# Editing an antibody Fv against an AraC family regulator

The target is a bacterial AraC family transcriptional regulator (residues unprefixed): MNVNQETLEKISTMSGTKLKNLFKEKYGQSITEYTQGKRMNVAETLLLNTKLPIKEIAQSVGYSSHSKFSIYYKRYKGKLPSEVRNLTCDHHNLNCDCSD

Starting Fv (heavy chain H: and light chain L:, each numbered sequentially): VH: EVQLQESGPSLVKPSQTLSLTCSVTGDSVTDDVWSWIRKFPGNKLEYMGYINAFGNTYYHPSLKSRISITRDTSKNQYYLQLNSVTTEDTATYYCARRDGDYWGQGTSVTVSS VL: DIVLTQSPATLSVTPGDSVSLSCRASQSVKRLLHWYQQKSHESPRLLIKYAKTLESGIPSRFSGSGSGTDFTLSINSVETEDFGMYFCQQNIDDLLTFGGGTKLEIK

The predicted pose of the binder on its target:
Amino acid sequence: MNVNQETLEKISTMSGTKLKNLFKEKYGQSITEYTQGKRMNVAETLLLNTKLPIKEIAQSVGYSSHSKFSIYYKRYKGKLPSEVRNLTCDHHNLNCDCSD
Amino acid sequence: EVQLQESGPSLVKPSQTLSLTCSVTGDSVTDDVWSWIRKFPGNKLEYMGYINAFGNTYYHPSLKSRISITRDTSKNQYYLQLNSVTTEDTATYYCARRDGDYWGQGTSVTVSS
Amino acid sequence: DIVLTQSPATLSVTPGDSVSLSCRASQSVKRLLHWYQQKSHESPRLLIKYAKTLESGIPSRFSGSGSGTDFTLSINSVETEDFGMYFCQQNIDDLLTFGGGTKLEIK
């Protein structure tokens, strides 16, 4: 790998702790919280506008755990993914995911 | 059982800040999305905004310059501040869970000299 | 803003009548529409969520239908405790909006 040494030195001079503190000072939330909010907005767009299984939506926005995704979505949006799909576990649609 | 209760002044002078508290029991302010809604004389409802489980807020665009919604997770409370009030802010103010299944009893606020 | 238009503004009926209340959205809200009842001096009470799902404890004479932009709340055989205000509310995005309400009153 032949990456420009000057560019690497600039990136490496900012500590992870300093970056976290600056981000929190500027945006009033951690980098993780900001990123999770963006993931939830993308997930909501997919829930509303596609037929993708909720499991696949969770994976596509970076959650390996479907149940963790559902908990975080509820905490961010006040709705369960299954409620946005207006589906229940006893529907015949295989896209329905009732585990939240 | 989830319960919400509003508290704060019933009378506020024009140009002052309206400050209300919502006390939540039976659920955590860190587990859902929590709203402020008001009902004007004449039965018009206005959604004012929310604070989610992580402290992120959304505000009605018409209120964005004057509104602040905050929380204290240790007290399990969330708050409304509405700056620079006028008589047009006279309303009954409700706290509610965003899903709409639990509402506070409402608190009547009059803005008058 | 998604505008919800409720009609009629006032509906005068005799107990025992069956009625339908209309809510029309300015753009599709899919099925993310709720119905509330509010009686004098009370907080709003959730009746129907997601267009047609009856909330626990709500009498079966209430029902909801519709999708997209046109929604209906139906009350089969109105009872005296049903008089009051009815609001629709969309929950598709972060700016939740309410309809102007329908007053259900005794003739």
């Amino acid at each position: 790998m032949n990456v420009n040494q000057e560019t690497l030195e600039k990136i490496s001079t900012m500590s992870g702790t300093k970056l976290k503190n600056l981000f929190k000072e500027k945006y009033g939330q951690s980098i993780t919280e900001y990123t999770q909010g963006k993931r939830m907005n993308v997930a909501e767009t997919l829930l509303l506008n596609t037929k993708l299984p909720i499991k696949e939506i969770a994976q596509s926005v970076g959650y390996s755990s479907h149940s963790k995704f559902s908990i975080y979505y509820k905490r961010y949006k006040g709705k369960l993914p299954s409620e946005v799909r207006n589906l229940t576990c006893d529907h015949h649609n295989l896209n329905c995911d009732c585990s939240d | 059982e989830v319960q919400l209760q509003e508290s704060g002044p019933s009378l506020v002078k024009p140009s002052q800040t309206l400050s209300l508290t919502c006390s939540v029991t039976g659920d955590s302010v860190t587990d859902d999305v929590w709203s402020w809604i008001r009902k004007f004389p004449g039965n018009k409802l206005e959604y004012m905004g929310y604070i989610n489980a992580f402290g992120n807020t959304y505000y009605h665009p018409s209120l964005k310059s004057r509104i602040s919604i905050t929380r204290d997770t240790s007290k399990n409370q969330y708050y409304l501040q509405l700056n620079s009030v006028t008589t047009e802010d006279t309303a009954t103010y409700y706290c509610a869970r965003r899903d709409g299944d639990y509402w506070g009893q409402g608190t009547s606020v009059t803005v008058s000299s | 803003d998604i505008v919800l238009t409720q009609s009629p503004a006032t509906l005068s009926v005799t107990p025992g009548d069956s009625v339908s209340l209309s809510c029309r959205a300015s753009q599709s809200v899919k099925r993310l529409l709720h119905w509330y009842q509010q009686k004098s001096h009370e907080s709003p009470r959730l009746l129907i969520k997601y267009a047609k799902t009856l909330e626990s404890g709500i009498p079966s004479r209430f029902s909801g239908s519709g999708s997209g932009t046109d929604f209906t709340l139906s009350i089969n055989s109105v009872e005296t405790e049903d008089f009051g205000m009815y609001f629709c509310q969309q929950n598709i995005d972060d700016l939740l909006t309410f309809g102007g309400g329908t007053k259900l009153e005794i003739k």

Every structure and outcome here is computed, and none has been checked by experiment.

## V to W at position H:33, L to V at L:32, D to Q at L:94

Is this candidate likely to gain or lose affinity?

It is predicted to lose a great deal. In the starting design, H:V33 rests against K77 and G78, L:D94 forms a salt bridge with K77, and L:L32 only grazes the target. The candidate cannot be placed reliably, so crowding by tryptophan and loss of the bridge are only possible causes.

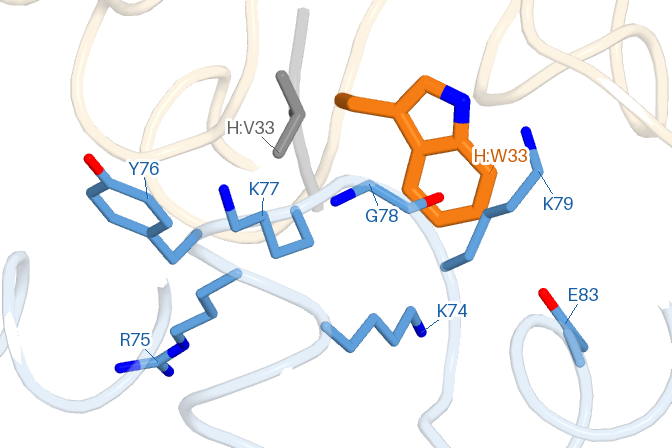
V to W at H:33 near K77 and G78, with the old side chain gray, the new orange and target residues blue. Throughout, dashed lines are the polar contacts of just the one model drawn; the text follows the consensus of the predictions, so the two can differ.

## F to P at position H:54, R to K at L:31

Are these edits tolerated without loss of affinity?

No, predicted affinity falls. H:F54 lies against Y72, R75 and Y76, whereas proline reaches only Y76, and H:V33 also loses K77. Lysine at L:31 keeps arginine's contact with N86, making the missing aromatic ring the likelier cause.

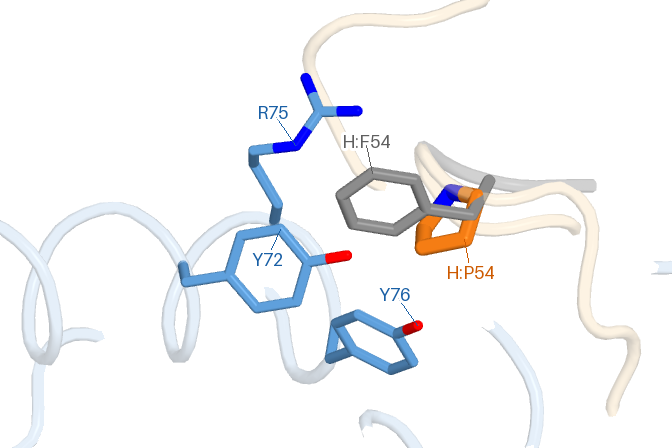
F to P at H:54 beside Y72, R75 and Y76.

## T to E at position H:30, A to V at H:53

Is this pair beneficial, detrimental or neutral?

It is predicted to be strongly detrimental. H:T30 only brushes R75, but H:A53 sits against it, joined by a backbone-to-backbone hydrogen bond. Branched valine may not fit where the backbones meet, although no dependable pose emerges to show this and glutamate could contribute.

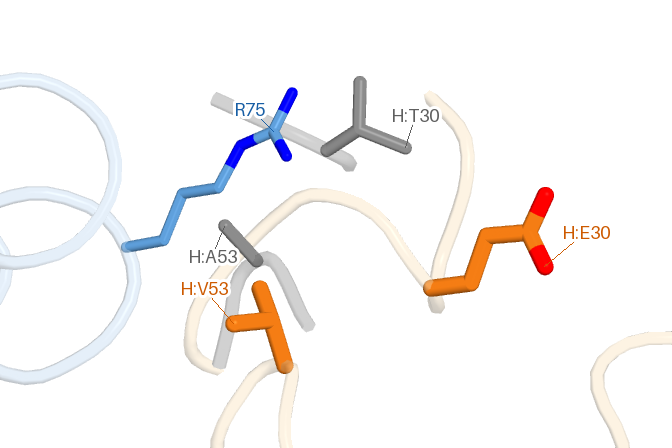
A to V at H:53 and T to E at H:30, with R75.

## D to N at position H:31, R to L at H:98

Does this candidate bind more tightly than the incumbent, still the starting design?

Yes, it is modelled as tighter, and both edits carry forward. Leucine at H:98 lies against G78, giving up arginine's hydrogen bond to the K77 backbone but removing a positive charge near K79. Asparagine at H:31 gives up a salt bridge and scarcely reaches R75. Reduced repulsion may outweigh these losses, though neither edit is tested alone.

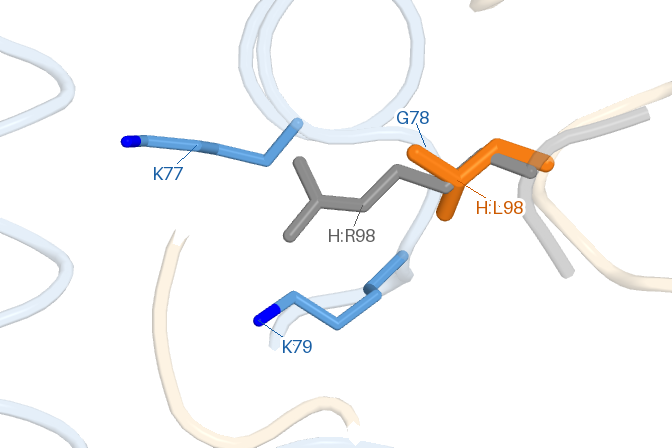
R to L at H:98 with K77, G78 and K79.

## V to L at position H:33, L to R at H:98

Can I order this candidate without worrying about losing binding?

No, binding is expected to drop. Leucine at H:33 keeps valine's contacts with K77 and G78. Arginine at H:98 still meets G78 but brings positive charge near K74. The light chain gains contact with L87, while L:N91 and L:I92 lose their packing against K79 and L48 respectively. Either the repulsion or this rearrangement could be responsible.

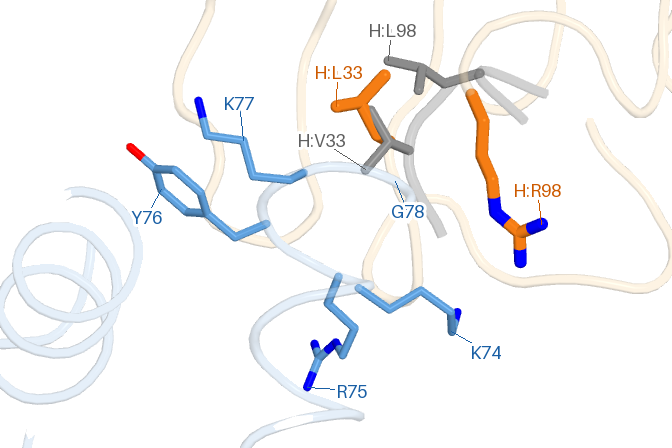
V to L at H:33 and L to R at H:98, beside K74 through G78.

## V to L at position H:33, L to R at H:98, R to N at L:31

What are these edits likely to do to binding?

They are predicted to diminish it. Leucine again keeps the K77 and G78 contacts, H:R98 again approaches K74, and L:N91 loses its packing against K79. Asparagine at L:31 only skims E83 and N86, where arginine rested against N86. It does not rescue the heavy-chain pair.

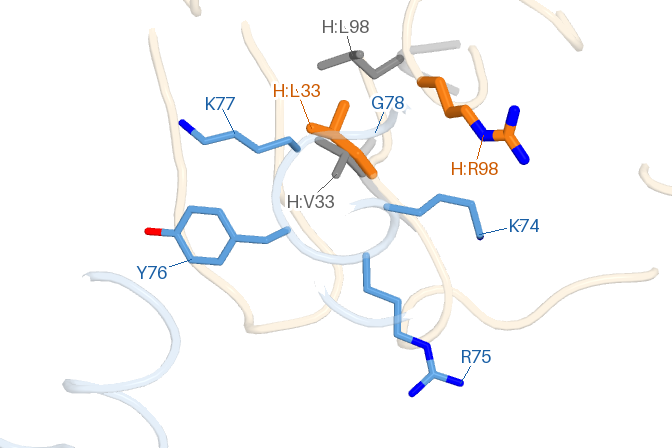
V to L at H:33 and L to R at H:98, with K74, K77 and G78.

## V to D at position H:33, I to L at L:92

Should affinity rise or fall with this pair?

It is predicted to fall sharply, and no trustworthy pose results. In the incumbent, H:V33 covers K77 and G78, and L:I92 meets the target's L48. Despite nearby lysines, aspartate may be costly to bury because it must shed water. The reshaped side chain at L:92 may also matter.

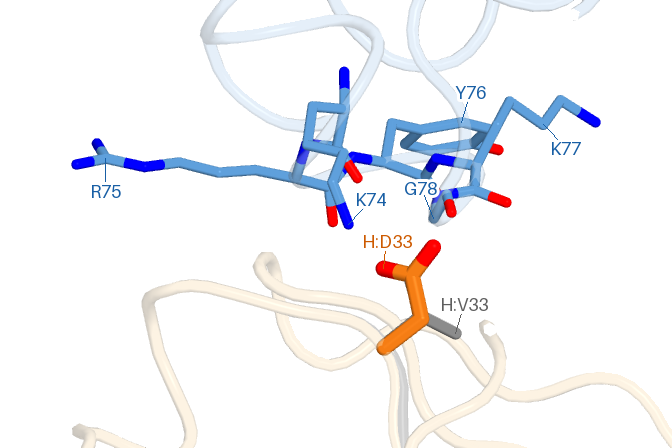
V to D at H:33, overlaid on the incumbent's pose near K74 through G78.

## V to N at position H:33, L to D at L:32

Does the interface tolerate these edits?

No, computed affinity declines and the pose shifts. H:N33 trades packing against K77 and G78 for a hydrogen bond to the K74 backbone. L:D32 trades V84 for a salt bridge with K79 and contact with L87. Losses elsewhere may outweigh the gains: H:D32 loses its salt bridge with K74, H:N52 its packing against Y76, and H:F54 its contact with Y72.

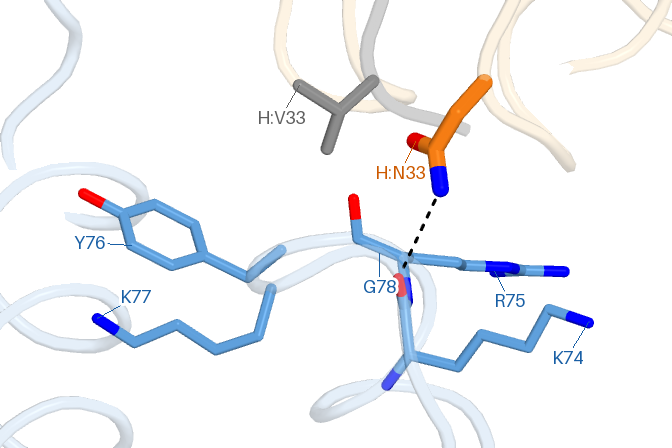
V to N at H:33 beside K74 through G78.

## A to G at position H:53, D to S at H:99, R to N at L:31

Would these edits count as beneficial, detrimental or neutral?

They are predicted to be beneficial, and this candidate becomes the incumbent. L:N31 hydrogen-bonds to the V84 backbone, replacing arginine's packing against N86. H:G53 keeps the backbone bond to R75 without alanine's packing. Serine removes the charge at H:99, where contact is faint before and after. H:D32 settles against K74, while L:D94 leaves both its K77 salt bridge and the like-charged E44. No single edit can take the credit.

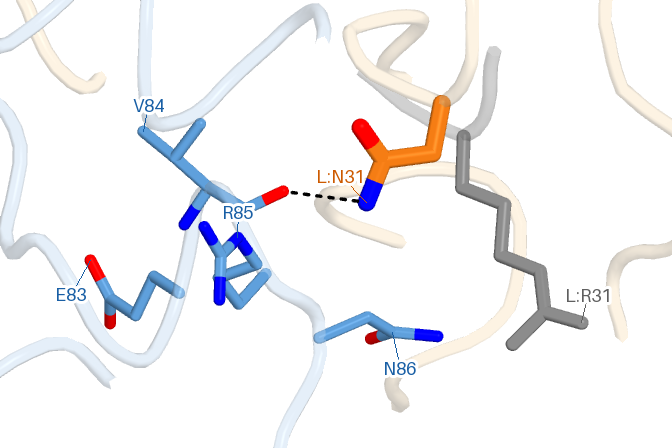
R to N at L:31 beside E83 through N86.

## L to R at position H:98, L to Q at L:32

Does this candidate hold the target more tightly than the incumbent?

Yes, tighter binding is predicted, and both edits are kept. Where leucine made only glancing contact, L:Q32 lies against the target's L48 and hydrogen-bonds to K79. H:N31 gains a backbone hydrogen bond to K74, L:K49 meets E83, and L:K30 moves its hydrogen bond from L48 to N49. H:R98 keeps the G78 contact but sits near K74, so that like-charge pairing appears affordable in this setting.

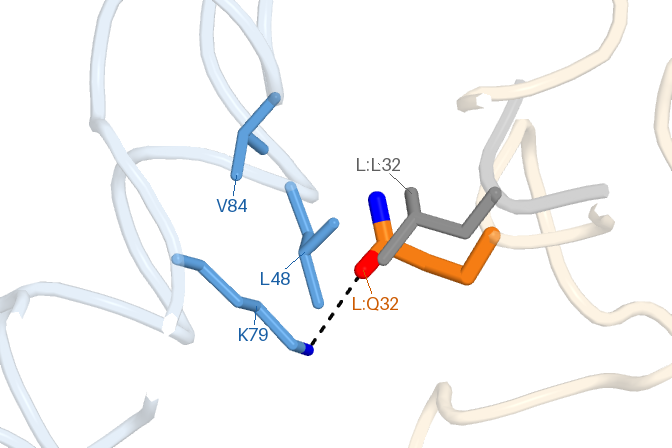
L to Q at L:32 with the target's L48, K79 and V84.

## V to Q at position H:33, N to V at H:56

Could I order this pair without sacrificing binding?

Yes, predicted binding holds about steady, and the incumbent stays. H:Q33 loses G78 but still lies against K77 and adds a hydrogen bond to its backbone. H:V56 exchanges a hydrogen bond with Q29 for packing against Y76. These trades may roughly cancel.

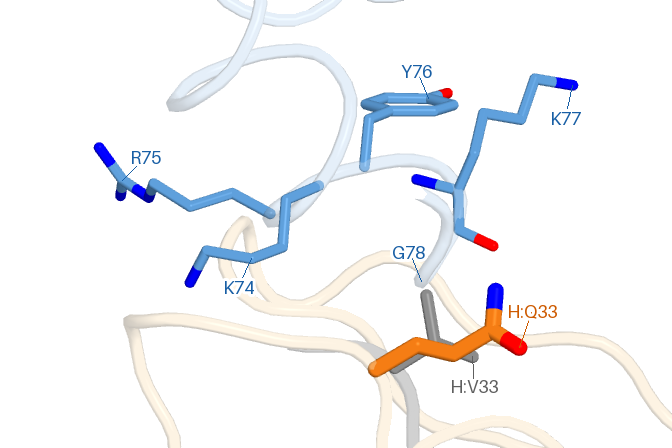
V to Q at H:33 beside K74 through G78.

## N to G at position H:31, F to Y at H:54, T to N at L:53

What effect are these edits likely to have?

They are expected to diminish binding greatly. In the incumbent, H:N31 makes a backbone hydrogen bond to K74, H:F54 nestles among Y72, R75 and Y76, and L:T53 hydrogen-bonds to N86. Glycine might loosen its loop, or tyrosine's hydroxyl might lack room, but with no credible pose the cause stays open.

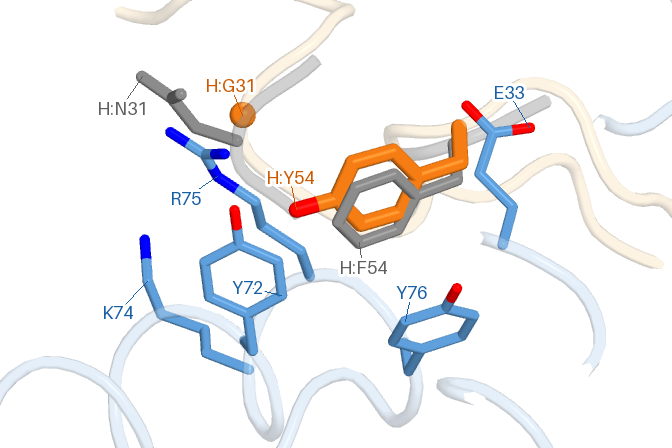
F to Y at H:54 and N to G at H:31, overlaid on the incumbent's pose near Y72, K74, R75 and Y76.

## R to H at position H:98, Y to W at L:50

Is a gain or a loss of affinity more likely here?

A loss is predicted. Histidine avoids K74 but gives up G78 and only grazes K77. Tryptophan keeps E83 and adds K79, but loses tyrosine's V84 contact and backbone hydrogen bond to N86. The bonds from L:N31 to V84 and H:N31 to K74 also disappear, suggesting a disturbance beyond the edited sites.

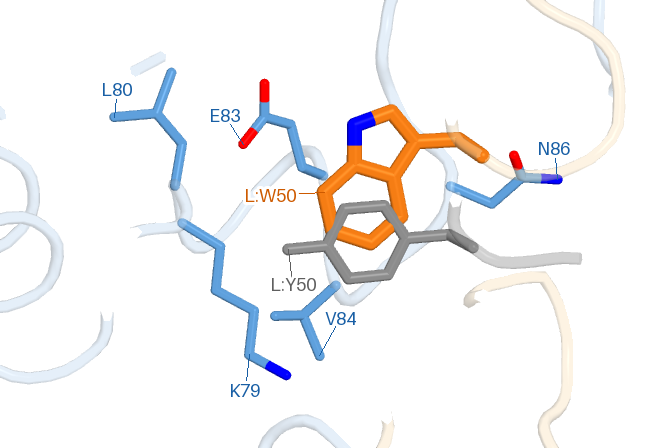
Y to W at L:50 with K79, E83, V84 and N86.

## N to Y at position H:31, N to Q at L:91

Can the Fv take these edits with its affinity intact?

No, predicted affinity drops steeply. Both asparagines make backbone hydrogen bonds, H:N31 to K74 and L:N91 to K79. Larger side chains could push those partners apart, but the modelled complex is too uncertain to tell.

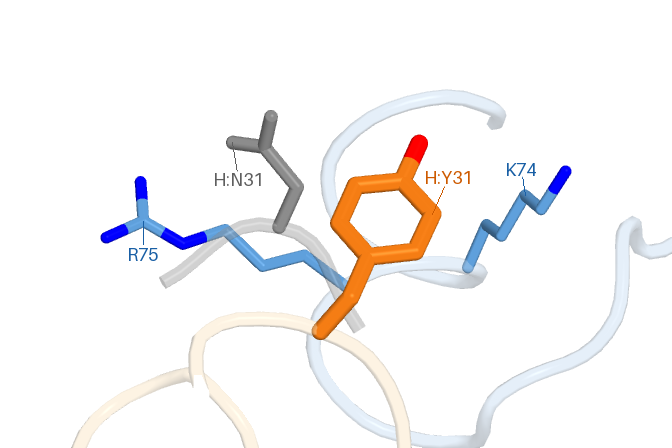
N to Y at H:31 near K74 and R75.

## N to D at position H:56, Y to W at L:50

Which describes this pair: beneficial, detrimental or neutral?

The prediction is strongly detrimental, with no reliable placement on the target. Aspartate lacks the amide that H:N56 may use in bonding to Q29, and tryptophan replaces the tyrosine engaging E83, V84 and N86. Both candidates with L:W50 fare poorly, hinting at excess bulk, though neither isolates it.

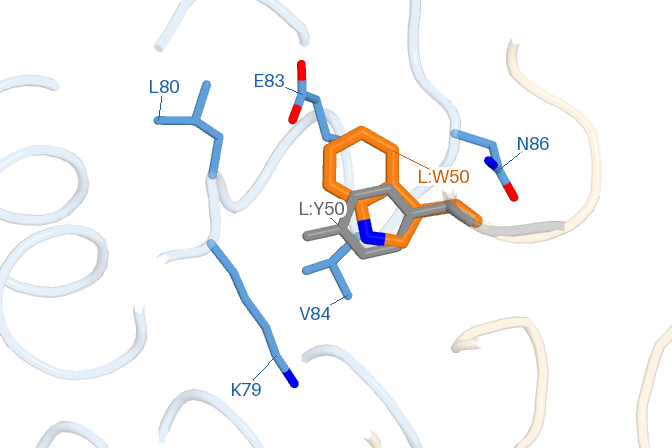
Y to W at L:50, overlaid on the incumbent's pose near K79, E83, V84 and N86.

## Which design comes out best?

The best is the incumbent formed by L to R at H:98 and L to Q at L:32. It is predicted to bind far better than the start, with a confidently modelled interface. It carries D to N at H:31, A to G at H:53, D to S at H:99, R to N at L:31 and L to Q at L:32, while H:98 is back to its original arginine.

Final Fv: VH: EVQLQESGPSLVKPSQTLSLTCSVTGDSVTNDVWSWIRKFPGNKLEYMGYINGFGNTYYHPSLKSRISITRDTSKNQYYLQLNSVTTEDTATYYCARRSGDYWGQGTSVTVSS VL: DIVLTQSPATLSVTPGDSVSLSCRASQSVKNQLHWYQQKSHESPRLLIKYAKTLESGIPSRFSGSGSGTDFTLSINSVETEDFGMYFCQQNIDDLLTFGGGTKLEIK

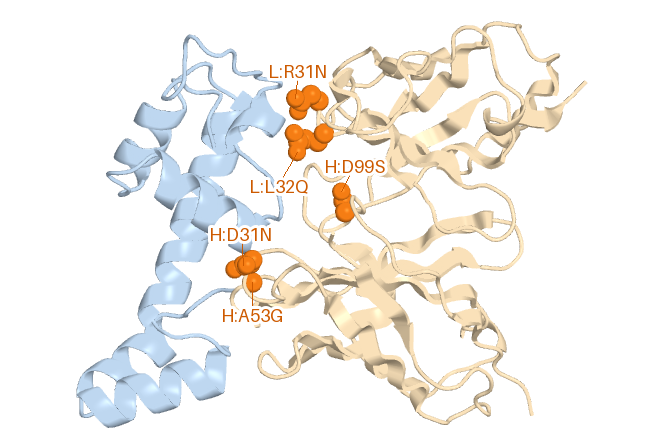
The final complex, with the target pale blue, the binder pale orange and side chains that differ from the start as orange spheres.

## What does this target want from a binder?

Along Y72 to G78, the predictions favor phenylalanine at H:54, a tiny residue at H:53 for the backbone bond to R75, and aspartate at H:32 to pair with K74. Asparagines at H:31 and H:52 add hydrogen bonds. Valine suits H:33, with glutamine tolerated alongside valine at H:56. Either leucine or arginine at H:98 can cover G78, depending on the accompanying edits.

On the light chain, they favor neutral hydrogen-bonding residues: L:Q32 and L:N91 toward K79, L:N31 toward V84 and N86, and L:T53 toward N86. L:Y50 covers E83 and V84, and L:K49 supplies a positive partner for E83.

They disfavor candidates with tryptophan, aspartate, leucine or asparagine at H:33, proline or tyrosine at H:54, and added bulk at H:31, H:53, L:50 or L:91. Because the edits always come in groups, each of these single-position preferences is an inference.